Designing a nanobody against a DUF5615 domain-containing protein

The target is a bacterial DUF5615 domain-containing protein: MKILLDTCINARVRTDLQTAGYDVVWSGDWPKDPGDEEILATAYRESRILVTLDKDFGELAILRGNPHCGILRLVNLSTKEQSIVCLRVLQLYGDELFSGAIVTAELDRVRIRPPENRA

The starting nanobody, numbered sequentially rather than by an antibody scheme, is: EVQLLESGGGEVQPGGSLRLSCAASGFTFSDYPMSWYRQAPGKQREWVSVIIRRGNTDYAESVKGRFTISRDNAKNTLYLQMSSLRAEDTAVYYCVRNSKYEFSFNPNAAPYWGQGTLVTVKP

A model of the two together, with the target as the first chain:
């Protein structure tokens, strides 16, 4: 399963996901931050689930209709909790995310928006 | 109306096995994540396991490798296969229907609970 981690995601999450066997790209490794639209577009072109802390990717997908291969937003989590919750959500909802779901995850709660397109 | 009826509880020796069932009615069973929770004597309710719509599962660390959650959508039934039972597994076990697009591990936020079935692990 292929993952793109947004720049704001802690580098520990990259390491933990790689150890668990995921194909991970972290935009923090890129020479310049290309901005949210280009990060989301890259995730789509490479068939990667995007993991972020930022609600703005959901806005791009839902309100502006930008294509994506799933968005996981982590909310109110410590650095250790980001890895734990990310791995849990990918195990439970990785297939739905890849189908274009948007998932918002806190330590004790998960919310799922099923795939939909703007007319 | 949503109804959840647990069965299969009883007394068992340590190392033994039990299979819990939860008969569901009043909703489209296959559309919902389903969970098991338990409450040991004198303790708060705790999450045990979840199975989501697509069949993916997760477990509390204390039961991982010993318990298996499953569902039969044709029979509207949720199962918990419990193996290698220990004294600390003694509890009332509850079938829970999560919200369709949201679930919480916090028992105070879980919306629909069965009556519970008692599992007692005796020496």
């Amino acid at each position: 399963m292929k993952i793109l981690l947004d720049t704001c995601i802690n580098a520990r999450v990259r390491t933990d996901l790689q150890t668990a066997g995921y194909d991970v790209v972290w935009s923090g490794d890129w020479p310049k931050d290309p901005g949210d639209e280009e990060i989301l577009a890259t995730a789509y072109r490479e068939s990667r689930i995007l993991v972020t802390l930022d609600k703005d990717f959901g806005e791009l997908a839902i309100l502006r209709g930008n294509p994506h291969c799933g968005i996981l937003r982590l909310v109110n989590l410590s650095t250790k909790e980001q890895s734990i919750v990310c791995l849990r959500v990918l195990q439970l909802y990785g297939d739905e995310l890849f189908s274009g779901a948007i998932v918002t995850a806190e330590l004790d709660r998960v919310r799922i928006r099923p795939p939909e397109n703007r007319a | 109306e949503v109804q959840l009826l647990e069965s299969g509880g009883g007394e068992v020796q340590p190392g033994g096995s039990l299979r819990l069932s939860c008969a569901a009615s009043g909703f489209t069973f296959s559309d919902y994540p389903m969970s098991w929770y338990r409450q040991a004597p004198g303790k708060q309710r705790e999450w045990v396991s979840v199975i989501i719509r697509r069949g993916n599962t997760d477990y509390a660390e204390s039961v991982k490798g010993r318990f298996t959650i499953s569902r039969d959508n044709a029979k509207n039934t949720l199962y918990l296969q419990m193996s290698s039972l220990r004294a600390e597994d003694t509890a009332v076990y509850y079938c829970v229907r999560n919200s369709k697009y949201e679930f919480s591990f916090n028992p105070n936020a879980a919306p629909y609970w069965g009556q519970g079935t008692l599992v007692t692990v005796k020496p």

All structures and binding effects described here are computed predictions, not measurements.

For binding to the target, is the Ile52Val + Asn56Tyr + Ser104Gln variant of this nanobody an upgrade or a downgrade?

Result: Neither; a sideways move is predicted. In the binder's CDR2 loop, valine keeps isoleucine's contacts with target Leu92 and Tyr93, while Tyr56 trades a hydrogen bond to the target's Gln91 backbone for one to Asp95. In CDR3, Gln104 gives up a bond to the target's Asp108 backbone and rests against Arg109. Gains and losses may cancel. The starting sequence remains the template, the best design so far, on which the next is built.

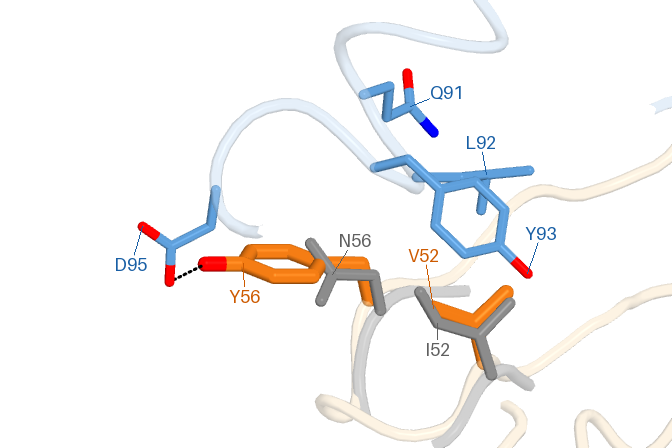
Asn56Tyr and Ile52Val near target Gln91, Leu92, Tyr93 and Asp95, with old side chains gray, new ones orange and target residues blue. Only one of the repeated predictions is pictured each time, with dashes for its possible hydrogen bonds; some don't hold up in repeat predictions, and the text doesn't count them.

How does binding shift, if at all, with Ile52Leu?

Result: It shifts downward in the prediction. Both side chains touch target Leu92 and Tyr93, so the contacts alone do not explain the drop. Isoleucine and valine branch next to the backbone, whereas leucine branches farther out, a shape that may fit less well here.

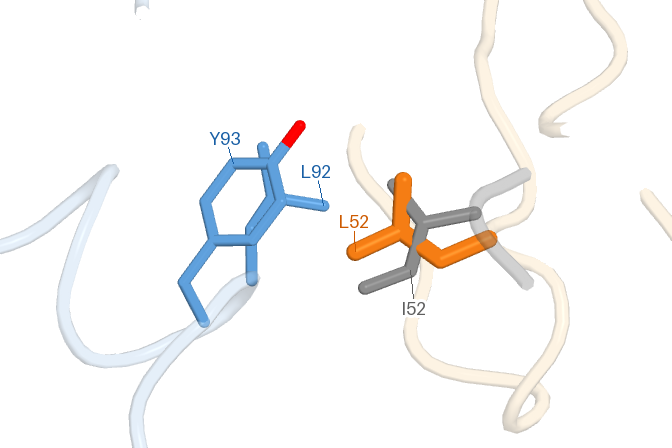
Ile52Leu beside target Leu92 and Tyr93.

Does Arg54Tyr + Asp58Tyr + Phe103Pro confer improved recognition of the target?

Result: No, predicted recognition worsens greatly, and the binder cannot be placed reliably. In the template, Arg54 meets target Asp95 and Glu96, Asp58 forms a salt bridge with target Arg88, and Phe103 makes a backbone hydrogen bond with target Val110. The tyrosines remove charges and proline lacks a backbone amide hydrogen, so any of the three could be responsible.

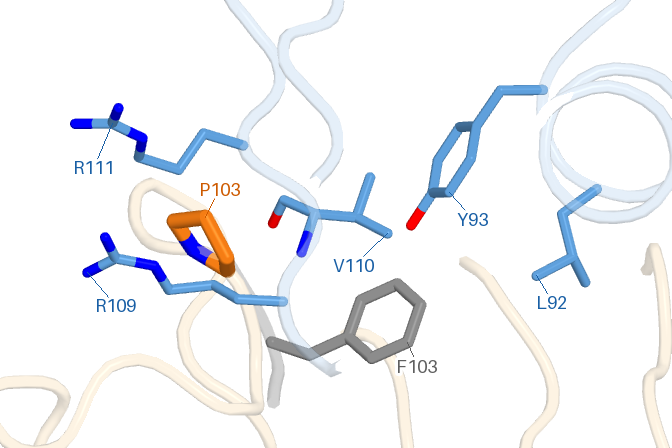
Phe103Pro laid onto the template's pose, near target Leu92, Tyr93, Arg109, Val110 and Arg111.

How is the thermodynamic favourability of binding affected by Ile52Thr?

Result: It is predicted to go up. Threonine lies against target Leu92 and Tyr93 as isoleucine does, and binder Asn56 loses its hydrogen bond to the target's Gln91 backbone, so the contacts offer no clear reason. Threonine keeps the early branch but is smaller and more polar, which may suit this spot. This design becomes the template.

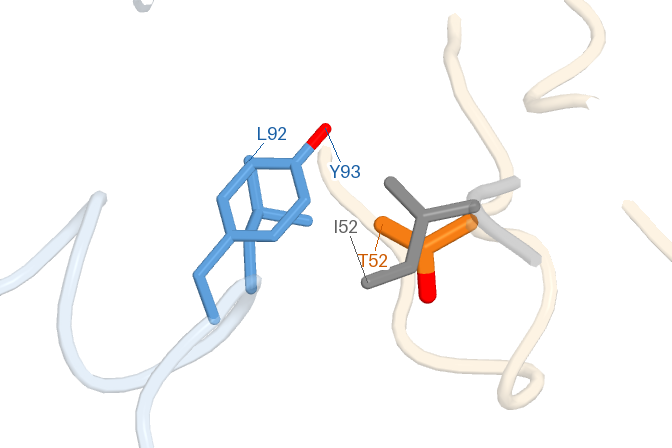
Ile52Thr beside target Leu92 and Tyr93.

Is Tyr101Gln bad news for binding?

Result: Yes, the prediction is bad news. This CDR3 position keeps its backbone hydrogen bond to Ile112, in a target strand, but loses its contact with target Pro114. Aromatic rings often stack well on proline, and a flexible, polar glutamine is probably a poor substitute.

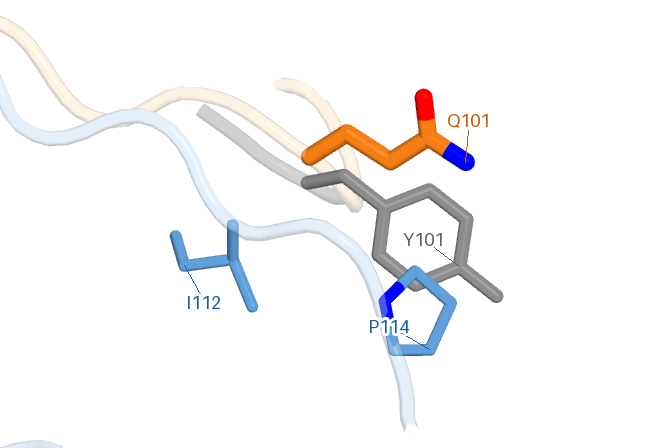
Tyr101Gln beside target Ile112 and Pro114.

True or false: would Arg53Tyr + Arg54His + Glu102His cost the binder some of its binding?

Result: True, much of the predicted binding is lost. The template's two CDR2 arginines form salt bridges with the target's acidic Asp95 and Glu96 patch, and its Glu102 pairs with target Arg109. In the variant, Tyr53 and His54 still reach target Glu96, and His102 touches target Arg111, but those salt bridges are gone. Losing charge pairing in both loops may be the cause, though no single replacement can be blamed.

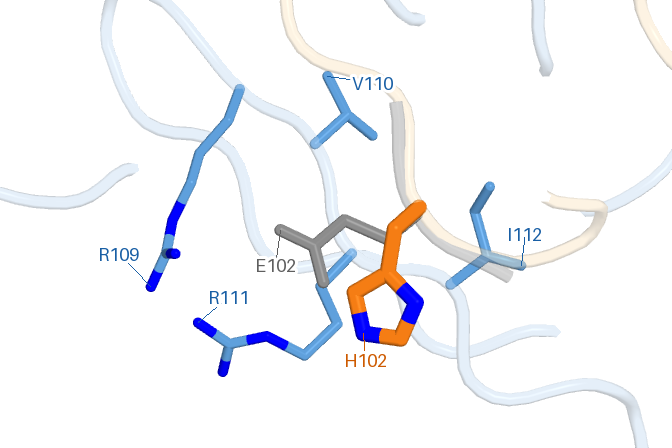
Glu102His near target Arg109, Val110, Arg111 and Ile112.

For binding to the target, is Val50Tyr + Arg53Thr + Asp58Gly an upgrade or a downgrade?

Result: A large predicted downgrade, with no dependable model of the complex. In the template, CDR2 residues Val50 and Asp58 both lean on Leu92 in the target's helix. Tyrosine may crowd that site, while glycine cannot bridge to target Arg88, nor threonine to target Glu96. Their separate effects are unknown.

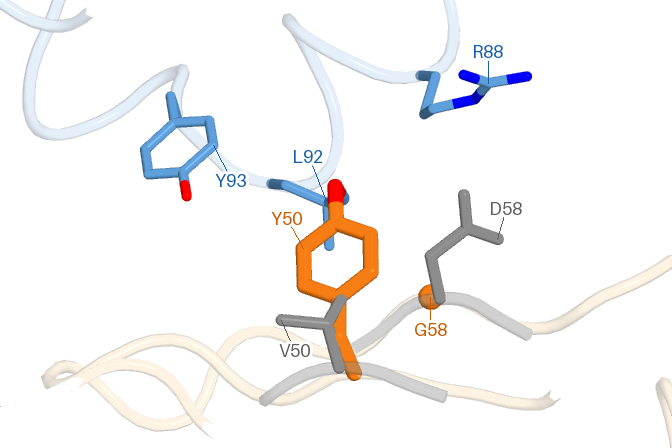
Val50Tyr and Asp58Gly near target Arg88, Leu92 and Tyr93.

Can you tell how binding shifts, if at all, with Arg53Gln + Arg54Gly + Pro111Glu?

Result: Predicted binding hardly shifts. Both arginines' salt bridges disappear, leaving Gln53 just grazing target Tyr93 and Gly54 just grazing target Glu96. Binder position 111, in CDR3, has no lasting target contact before or after. The arginines therefore seem dispensable, unless something in this combination makes up for them.

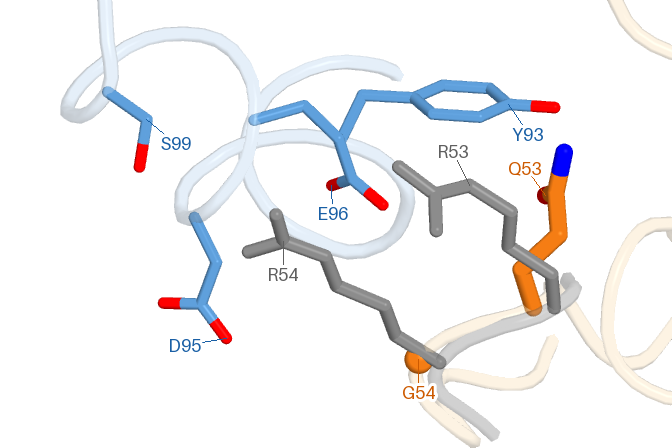
Arg54Gly and Arg53Gln near target Tyr93, Asp95, Glu96 and Ser99.

Does Arg54Tyr improve recognition of the target?

Result: No, modelled recognition worsens. Tyrosine still touches target Glu96, but arginine's salt bridges to Asp95 and Glu96 are lost, and neighbouring binder Arg53 loses its own bridge too. Since the glycine-containing design tolerates similar losses, the trouble may be a bulky ring beside this acidic patch, rather than missing charge alone.

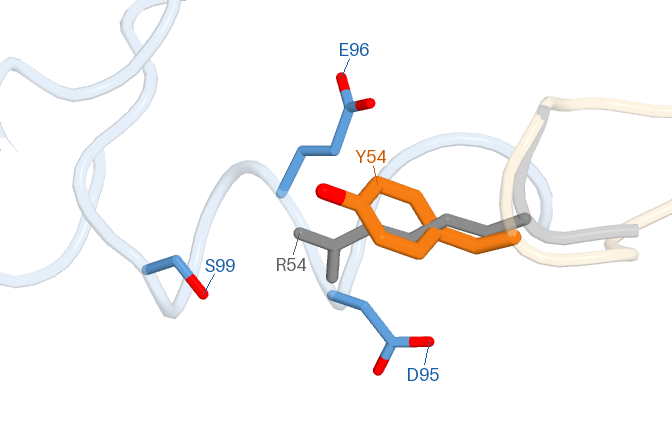
Arg54Tyr near target Asp95, Glu96 and Ser99.

What does Tyr101Ile do to the thermodynamic favourability of binding?

Result: It goes down in the prediction. As with glutamine, the backbone bond to target Ile112 survives and the contact with target Pro114 does not. A polar and a hydrophobic replacement both fall short, suggesting that tyrosine's reach and flat ring are what count.

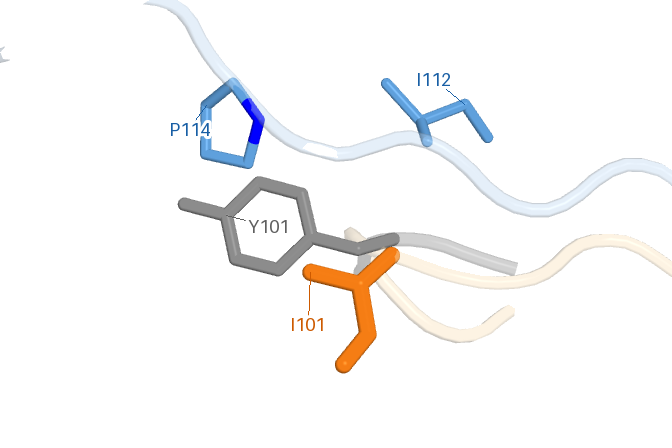
Tyr101Ile beside target Ile112 and Pro114.

Would Arg54Ser + Phe103Ile + Ala110Ile be bad news for binding?

Result: No, it is very good news, with a large predicted gain. Ser54 replaces arginine's salt bridges with a hydrogen bond to target Glu96. Ile103 keeps the backbone bond to target Val110 and nestles against target Tyr93, which Phe103 does not do in the current template. Binder position 110, in CDR3, makes no consistent contact with either side chain.

Nearby, binder Tyr101 gains packing against target Ile112 and binder Asn106 against target Asp108, although the binder's Arg53 salt bridge and Ser104 hydrogen bond are lost. CDR3 may be settling more snugly along the target strand, but this design alone cannot assign the credit. All three replacements join Thr52 in the new template.

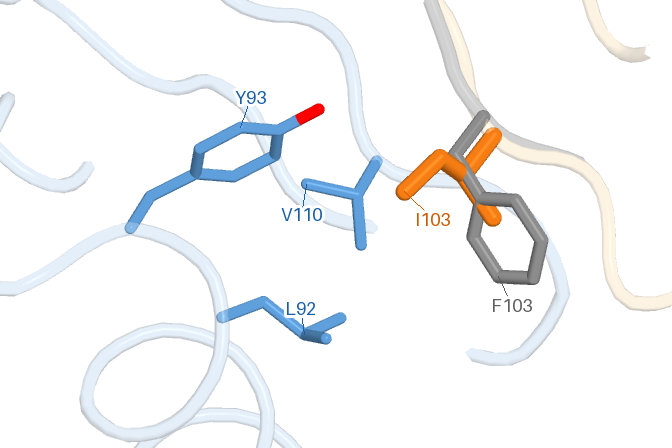
Phe103Ile near target Leu92, Tyr93 and Val110.

True or false: would Glu102Tyr cost the binder some of its binding?

Result: True, binding is predicted to fall. In this template Glu102 only brushes target Arg109, Val110 and Arg111. Tyrosine lies against both arginines, and binder Asn106 gains a hydrogen bond to target Asp108, so added contact is no guarantee of improvement. A negative charge near the two arginines may help even without a steady salt bridge.

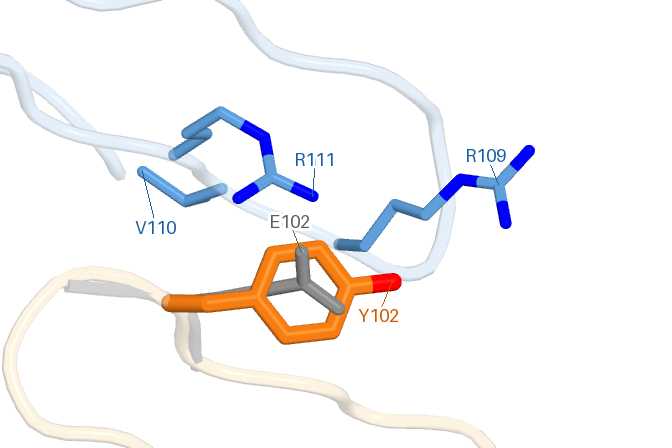
Glu102Tyr near target Arg109, Val110 and Arg111.

Is Ser54Arg + Ile103Phe + Ile110Gln an upgrade or a downgrade for binding?

Result: A steep predicted downgrade. Binder Arg53 and Arg54 regain salt bridges with target Glu96, and binder Gln110, like isoleucine, has no regular partner. Meanwhile, position 103 loses its packing against target Tyr93, Tyr101 against target Ile112, and Asn106 against target Asp108. Restored charge pairs apparently cannot make up for a looser CDR3.

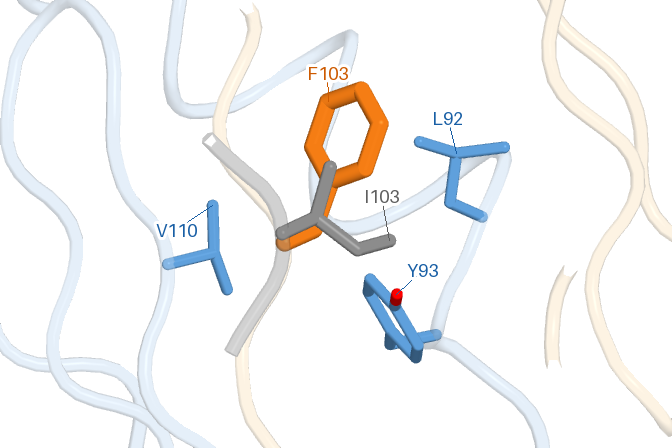
Ile103Phe near target Leu92, Tyr93 and Val110.

How does binding shift, if at all, with Ile103Phe alone?

Result: It shifts sharply downward in the prediction. The backbone bond to target Val110 remains, but the contact with target Tyr93 goes. So do the packing gained by binder Tyr101 and Asn106 and the hydrogen bond from binder Ser54 to target Glu96. This isolates position 103 as a major contributor. Compact isoleucine favours an extended backbone and plausibly fits between the target's helix and strand better than a phenyl ring.

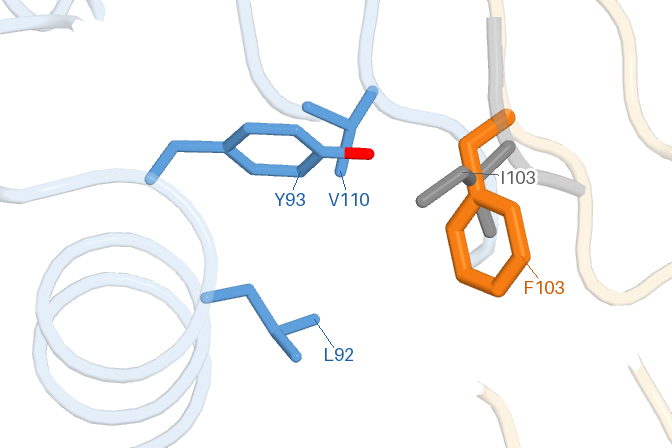
The single replacement Ile103Phe near target Leu92, Tyr93 and Val110.

Does Asn56Arg confer improved recognition of the target?

Result: No; predicted recognition is essentially unaffected. This CDR2 residue stays against target Leu92, moves its hydrogen bond from that residue's backbone to Gln91's, and adds a salt bridge with target Asp95. The bridge may only repay the cost of ordering a long side chain and stripping away its water. The template keeps Asn56.

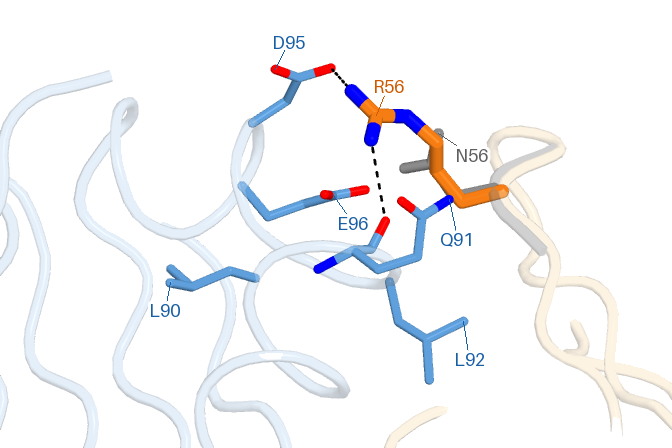
Asn56Arg near target Leu90, Gln91, Leu92, Asp95 and Glu96.

How is the thermodynamic favourability of binding affected by Arg53Thr + Ser54Gly + Pro111Glu?

Result: It is predicted to stay about the same. Binder positions 53 and 111 have no persistent target contact in either design, and Gly54 only skims target Glu96, where serine makes a hydrogen bond. That bond seems to contribute little, and these replacements are not carried forward.

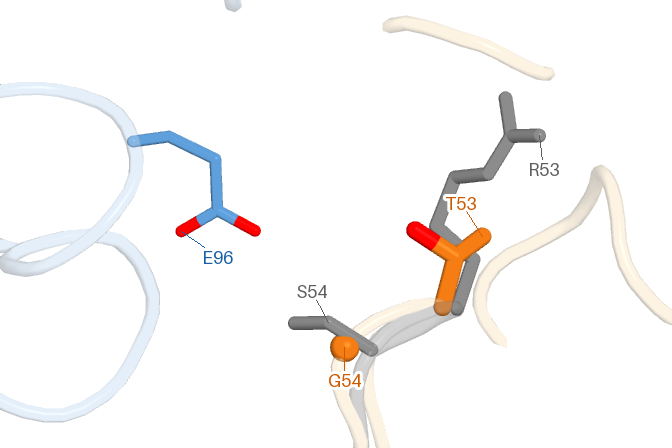
Ser54Gly and Arg53Thr near target Glu96.

The best design overall carries Ile52Thr + Arg54Ser + Phe103Ile + Ala110Ile. It is predicted to bind far better than the starting nanobody, and its interface is modelled with confidence.

Its sequence is: EVQLLESGGGEVQPGGSLRLSCAASGFTFSDYPMSWYRQAPGKQREWVSVITRSGNTDYAESVKGRFTISRDNAKNTLYLQMSSLRAEDTAVYYCVRNSKYEISFNPNAIPYWGQGTLVTVKP

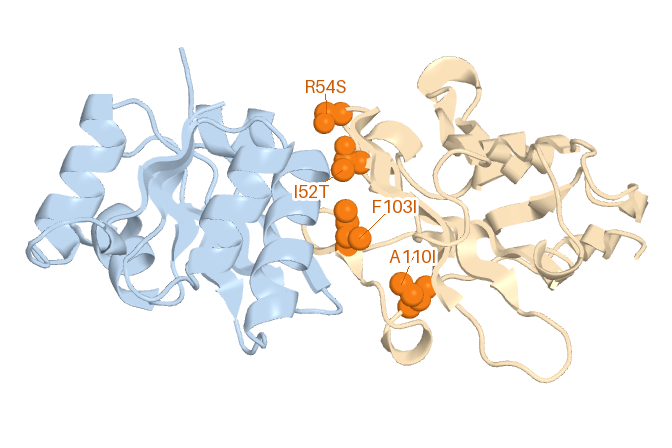
The whole final complex, with the target pale blue, the binder pale orange and side chains that differ from the start as orange spheres.

Against this target, the predictions favour a CDR3 that runs along the target's strand, with binder positions 101, 103 and 105 making backbone hydrogen bonds to target Ile112, Val110 and Asp108. The clearest preference is for isoleucine over phenylalanine at 103, against target Tyr93. Tyrosine is preferred at 101, reaching target Pro114, and glutamate at 102, near target Arg109 and Arg111. Binder Phe105 rests on target Arg88 and Asp108, though no alternative is tested.

On the target's helix, the favoured CDR2 surrounds Leu92 with Val50, a small, branched Thr52, Asn56 and Asp58, the last also pairing with target Arg88. Positions 53, 54 and 56 are more forgiving, and extra salt bridges to the target's acidic patch bring no evident predicted gain. The predictions argue against leucine at 52, tyrosine at 54 or 102, and losing the ring at 101. Proline at 103, a bulky residue at 50 and removal of Asp58 also look risky, although each appears only alongside other replacements.